# Side-chain changes in a minibinder against an Enterococcus antiterminator protein

The target is the glycerol uptake operon antiterminator regulatory protein from Enterococcus: MINTHELYEKLELSPVVAAVKNEEELREALTTDVEVVFVLQSHLMQLQDLAEKIKASGKVAILHVDLVKGLSSDESAIDYIKQCTSFDGIISTKSAIVRYAKRQQLLVIQRFFLLDSSALENVERQLLHTEADLVEVLPNVSPKIIKELVKQSRKPLIVGGLIRDKEDIMGALGAGGLAVSTTKGTVWSV

The starting design is a helical minibinder of 87 residues: MSEKKLAAKVLRIYLRYEATGDEEELKEDVRKLLKEIIEDAKKEGKSGKEASKDVLIEAVKKGVKAFGLKIKESFLKKLKEVLKEIE

Co-folded model of the target and the binder:
């Protein structure tokens, strides 16, 4: 099982995370050099099959636990993922889930949305206290804003959303992001 | 340190300087990376700060090119100036 330090090293070397919403996108992602795959949408019945495919390709498998159809995002869901699947970690927006999953020794990413200036202030406060291994902020806002969030964050930061080309990647990484996550498959091969 | 890891580190240095223009940040990033390169050279029974500086310069060229970018000559010039200041 990969630990937090190994995950940071993989992202340093391969800073584009493939975020997939279905089987076709997963199949495409597994043909690329990405090291880390986020499963953003799934069904309860798919979970182990998805995890096995990702792990068989030698990649890190991370599940957005809040978006699994048929599975409530709670402690029992985390227990199921830990005991019955080969996922390396989870993504959640919920601090309680983040805390519990960390205690279960999963890799944990906490996701934050930057919907307006009020959300930005709230996220800045939450970055001080998150128990996750990494944080992901959405969307890809200006490099100036990303740089400020990186300064405030005690954890490495992933920039998600609206990462469409190399220029977007350059801006996010140049602002101090550890990595980017994107559903845009044409970017996974850069 | 592998070529791939070195290339990734130099790419991030390049991108940070391109985004900020901060010479002191660049100097510190370069000093830190050069120290790592020198340590790796010692493990292989090699020495020579000047050879390690050449490794760093070539890694920058390779890493930026591997990402699909054309490195700016102005950056290479600045990098060489920074490396000259590091003892």
């Amino acid at each position: 099982m990969i630990n937090t330090h190994e995950l940071y090293e993989k992202l340093e070397l391969s800073p584009v995370v493939a975020a997939v919403k279905n089987e076709e996108e997963l199949r495409e992602a597994l043909t690329t050099d990405v090291e880390v795959v986020f499963v953003l949408q799934s069904h309860l019945m798919q979970l182990q099959d998805l995890a096995e495919k990702i792990k068989a390709s030698g990649k890190v498998a991370i599940l957005h636990v809040d978006l699994v159809k048929g599975l409530s995002s709670d402690e029992s869901a985390i227990d199921y993922i830990k005991q019955c699947t080969s996922f390396d970690g989870i993504i959640s927006t919920k601090s309680a889930i983040v805390r519990y999953a960390k205690r279960q020794q999963l890799l944990v990413i906490q996701r934050f949305f930057l919907l307006d200036s009020s959300a930005l202030e709230n996220v800045e406060r939450q970055l001080l206290h998150t128990e996750a291994d990494l944080v992901e902020v959405l969307p890809n806002v200006s490099p100036k804003i990303i740089k400020e969030l990186v300064k405030q964050s005690r954890k490495p930061l992933i920039v998600g959303g609206l990462i469409r080309d190399k220029e977007d990647i350059m801006g996010a990484l140049g602002a101090g992001g550890l990595a980017v996550s994107t559903t845009k498959g044409t970017v996974w091969s850069v | 340190m592998s070529e791939k890891k070195l290339a990734a580190k130099v790419l991030r240095i390049y991108l940070r300087y391109e985004a900020t223009g901060d010479e002191e940040e660049l100097k510190e990033d370069v000093r830190k990376l050069l120290k790592e390169i020198i340590e790796d050279a010692k493990k292989e029974g090699k020495s020579g700060k000047e050879a390690s500086k050449d490794v760093l310069i070539e890694a920058v060229k390779k890493g930026v090119k591997a990402f699909g970018l054309k490195i700016k000559e102005s950056f290479l010039k600045k990098l060489k100036e920074v490396l000259k200041e590091i003892e």

The site on the target includes the helical residues E9, L11, E12 and L13 near the N-terminus, P143 and K147, and a helical stretch from K166 to A175. Loops contribute P15, G176, G177 and L178. Every structure and binding outcome described here is computed, not measured.

Each variant is compared with the template, meaning the best design so far. At first this is the starting design, which has no reliable predicted placement on the target.

## R16L

Leucine replaces R16 in the binder's helix 1, where no contacts can yet be assigned. The variant ranks worse and is set aside. Its placement is also uncertain, so the structure offers no explanation.

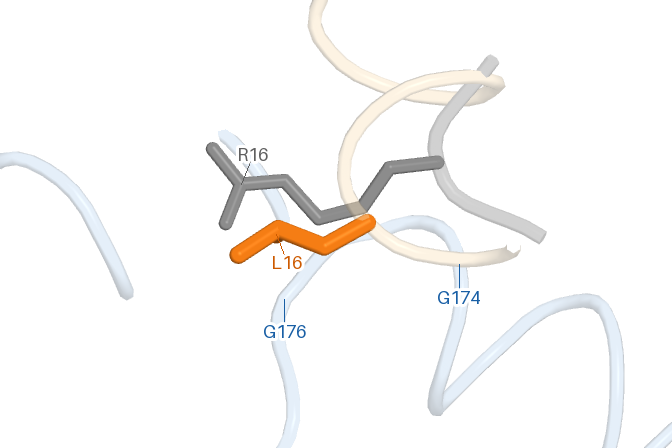
R16L near target G174 and G176, with the old side chain in gray, the new one in orange and target residues in blue. Only one of the repeated predictions is pictured each time, with dashes for its possible hydrogen bonds; a bond that most other predictions lack is treated as absent in the text.

## R12L

The same swap is made one turn earlier, at binder R12, whose partners are likewise undefined. This gives a poorer predicted binder. Arginine may supply something leucine lacks, but neither model is dependable enough to say what.

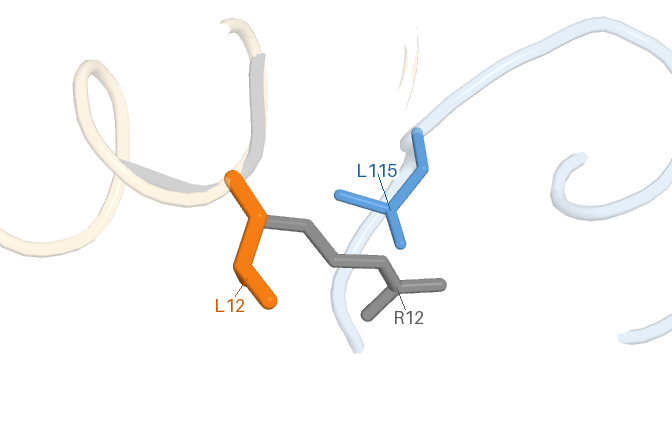
R12L beside target L115, with the old binder superimposed on the new pose.

## K80E

This change reverses the charge of K80, a residue in binder helix 4 with no established contacts. The ranking is essentially unchanged, and the template keeps its lysine. No clear binding mode emerges.

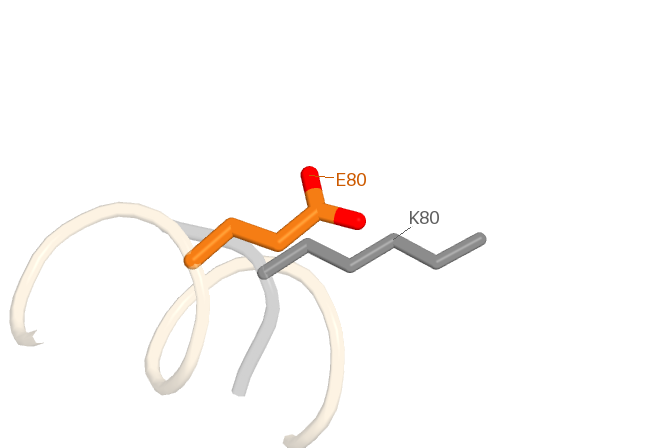
K80E, with no target residue near enough to draw.

## A8L

Binder A8, in helix 1 and also without assignable partners, grows to leucine. The change is expected to reduce affinity. The larger side chain may be hard to accommodate, although the docking remains too uncertain to show this.

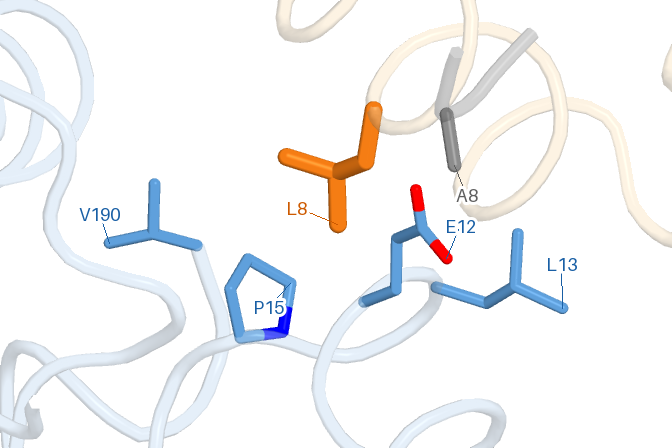
A8L with target E12, L13, P15 and V190.

## A8G

Here the same alanine loses its methyl group. The variant ranks worse, again without a settled position on the target. With both a larger and a smaller residue losing, alanine may offer a useful balance of compact size and helix stability.

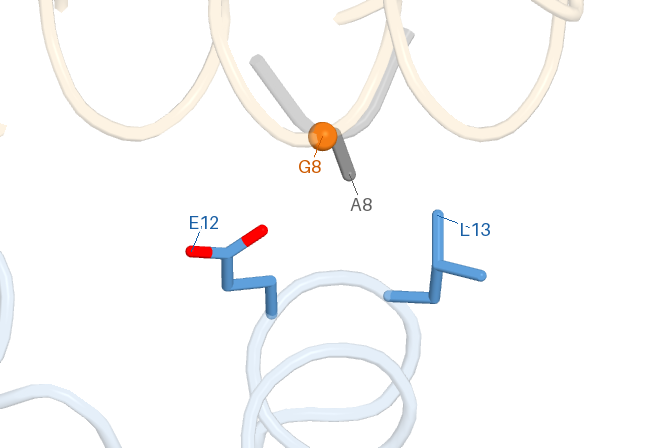
A8G next to target E12 and L13.

## A19L

Farther along binder helix 1, A19, which has no defined contacts, becomes leucine. The result is a better predicted binder and becomes the template. The complex now has a credible arrangement, with L19 resting against target P143, G174 and A175. These small residues present a largely nonpolar surface, which leucine probably reaches and covers better than alanine can.

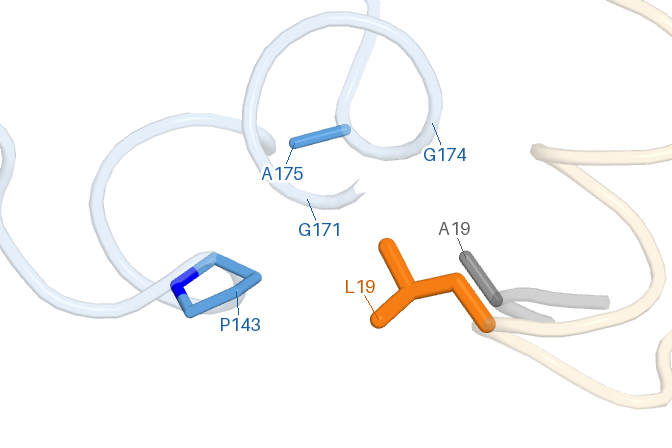
A19L among target P143, G171, G174 and A175.

## L19F

Phenylalanine takes the place of binder L19, which touches target P143, G174 and A175. It ranks worse, so leucine stays. The binder can no longer be placed with confidence, suggesting that a rigid aromatic ring fits this patch less well.

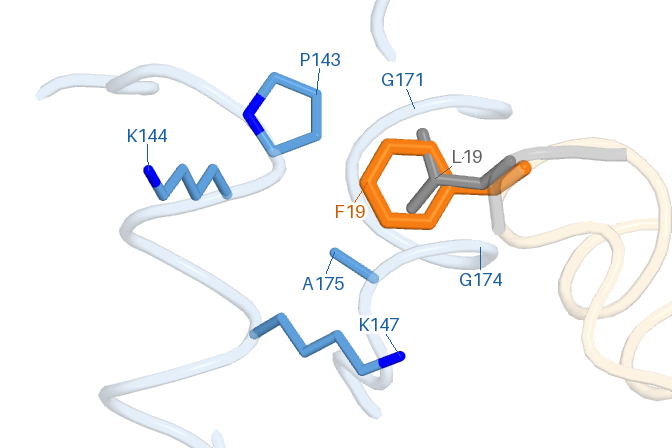
L19F with target P143, K144, K147, G171, G174 and A175.

## L19W

Tryptophan is tried in place of the same leucine on the same patch. This is a far poorer predicted binder, and its docking is unresolved. The larger ring costs more than phenylalanine does, which is consistent with a size limit at this position.

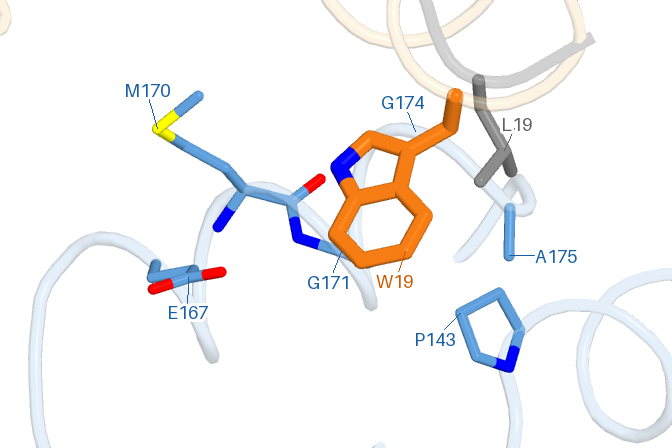
L19W with target P143, E167, M170, G171, G174 and A175.

## K5L

Near the start of binder helix 1, K5 forms a salt bridge with target E9. Changing it to leucine is expected to enhance affinity, and K5L/A19L becomes the template. L5 lies against target E9, E12 and L13. Exposed salt bridges often contribute little because water competes for both charges, so covering L13 and the methylene groups of the glutamates is plausibly the better trade.

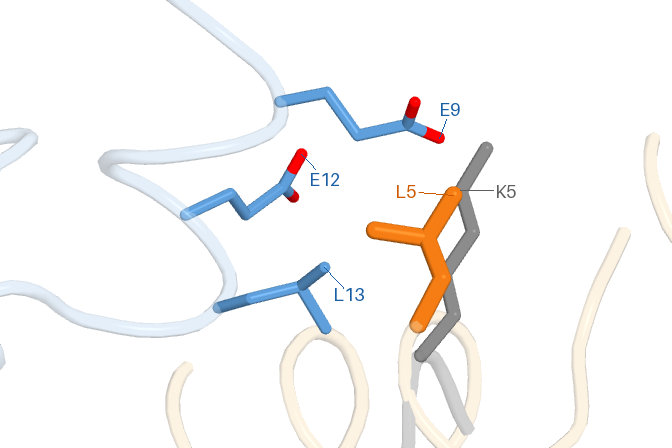
K5L alongside target E9, E12 and L13.

## L19F with L5 present

Phenylalanine again replaces binder L19, which still contacts target P143, G174 and A175 in the current template. Once more it ranks worse. This time the model can be interpreted: the ring meets target M170, G171 and G174, and the contacts with P143 and A175 are gone. It seems to sit beside the spot that leucine fills.

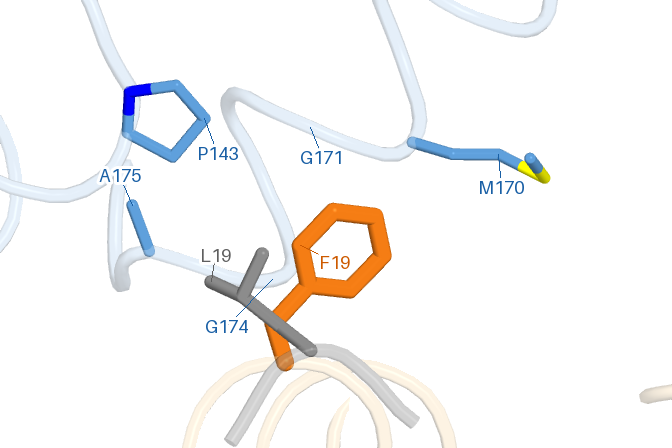
L19F with target P143, M170, G171, G174 and A175.

## E25K

E25 in binder helix 2, salt-bridged to target K147, is changed to lysine. The variant ranks far worse and is dropped. Its binding mode becomes uncertain, probably because an attraction has turned into repulsion between lysines. The pair at position 5 was dispensable, but that change offered nonpolar packing in exchange, whereas this one introduces a like charge.

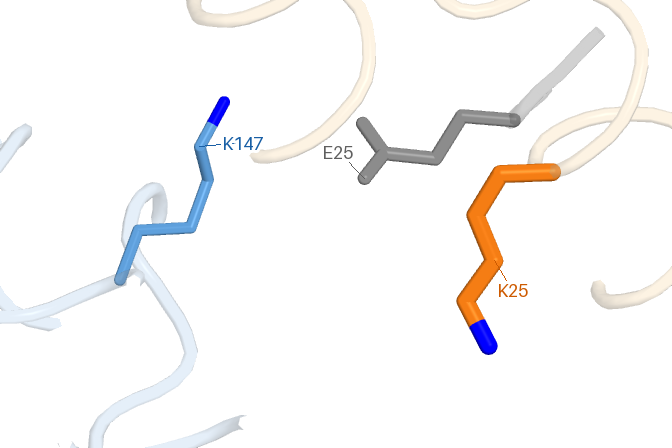
E25K and target K147.

## V10G

Glycine replaces V10, a residue in binder helix 1 that makes no consistent contact with the target. The variant ranks far better, making K5L/V10G/A19L the template. G10 has no persistent target partner either, so the contacts do not explain the gain. Removing the branched side chain might let the binder's helices settle together differently, but that is conjecture, and glycine usually destabilizes a helix.

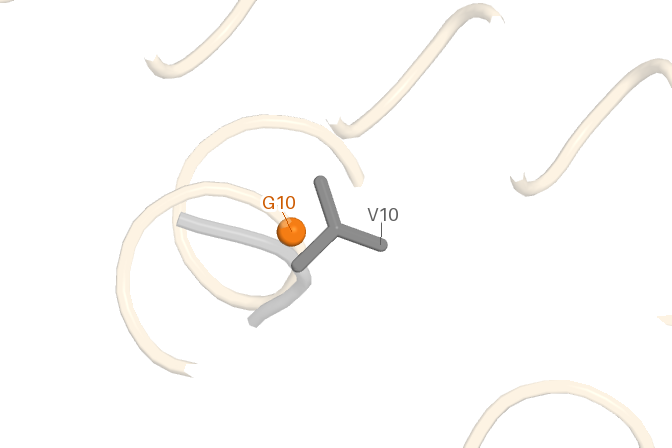
V10G, with no target residue close enough to show.

## R12V

Binder R12 is changed to valine. In the template, this arginine hydrogen-bonds to the backbone of target L11, E12, G177 and L178, and also leans against E12 and L178. A large reduction in affinity is predicted, and the variant has no trustworthy placement. Valine is short and has no side-chain hydrogen-bond donors, so it presumably cannot bridge these two segments of the target.

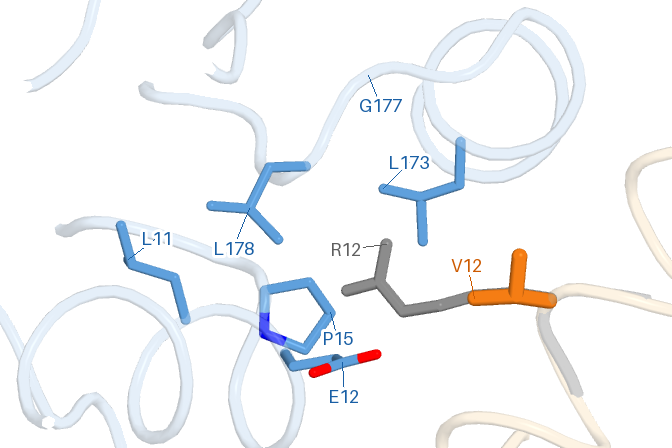
R12V superimposed on the earlier design's pose, with target L11, E12, P15, L173, G177 and L178.

## R12L with L5, G10 and L19 present

Leucine now replaces the same arginine, with its network of bonds to the target backbone. This too is a far poorer predicted binder, with no well-defined docking. Leucine is longer than valine and better suited to a helix, so the shared loss points to arginine's reach and guanidinium group. That reading also fits the earlier R12L result.

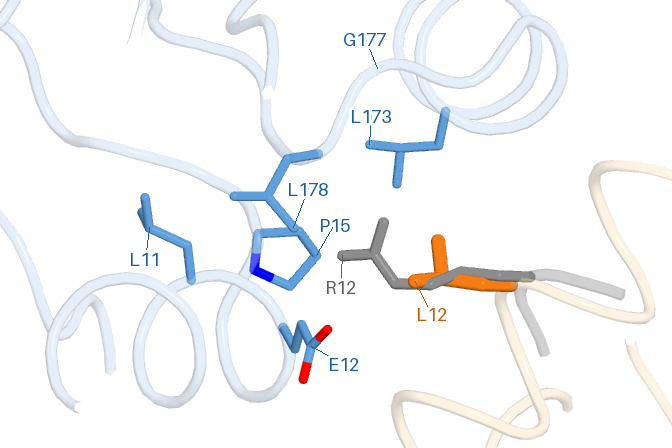
R12L with target L11, E12, P15, L173, G177 and L178.

## K9E

K9 in binder helix 1, which forms a salt bridge with target E12, becomes glutamate. The variant ranks far worse and is not kept. The binder adopts a different pose, in which the new glutamate has no lasting target contact. Repulsion from target E12, and perhaps from nearby target E9, is a likely cause.

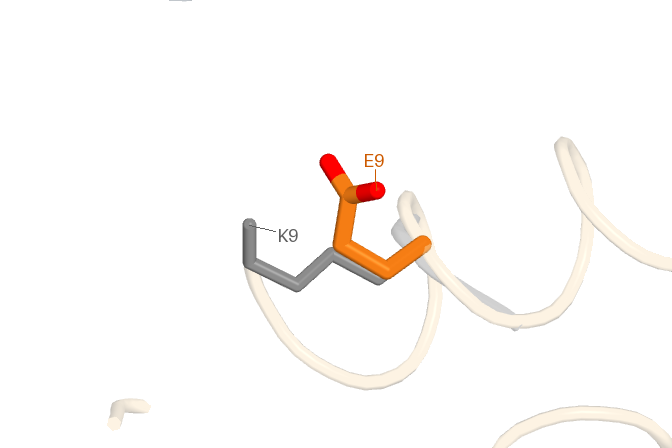
K9E with the old binder overlaid on the new pose and no target residue within drawing distance.

## K5L/V10G/A19L and what the target wants

The best design overall is K5L/V10G/A19L, which ranks far better than the start and has a confidently predicted interface.

Its sequence is: MSEKLLAAKGLRIYLRYELTGDEEELKEDVRKLLKEIIEDAKKEGKSGKEASKDVLIEAVKKGVKAFGLKIKESFLKKLKEVLKEIE

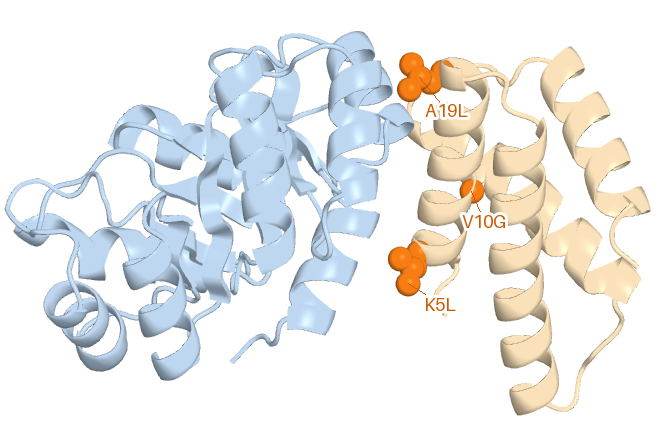
The whole complex, with the target in pale blue, the binder in pale orange and the K5L/V10G/A19L changes as orange spheres.

The predictions favor a binder whose helix 1 carries a leucine toward each end and an arginine between them. L5 covers the area around target L13, L19 fits against target P143, G174 and A175, and R12 hydrogen-bonds to the target backbone. Complementary charges flank these contacts, with binder K9 paired to target E12 and binder E25 to target K147.

Alanine is preferred at binder position 8, which touches target L13, although its alternatives were tried only on the starting design. Glycine is strongly favored over valine at position 10, apparently for an indirect reason.

The modelled interface also includes binder L15, F67 and L69 gathered around target M170, a backbone hydrogen bond from F67 to target K166, and binder T20 against target K147. These positions were not varied, so their individual importance is unknown.

The changes to avoid, according to the predictions, are aromatic rings at binder position 19, aliphatic replacements for R12, charge reversal at 9 or 25, leucine or glycine at 8, and leucine at 16.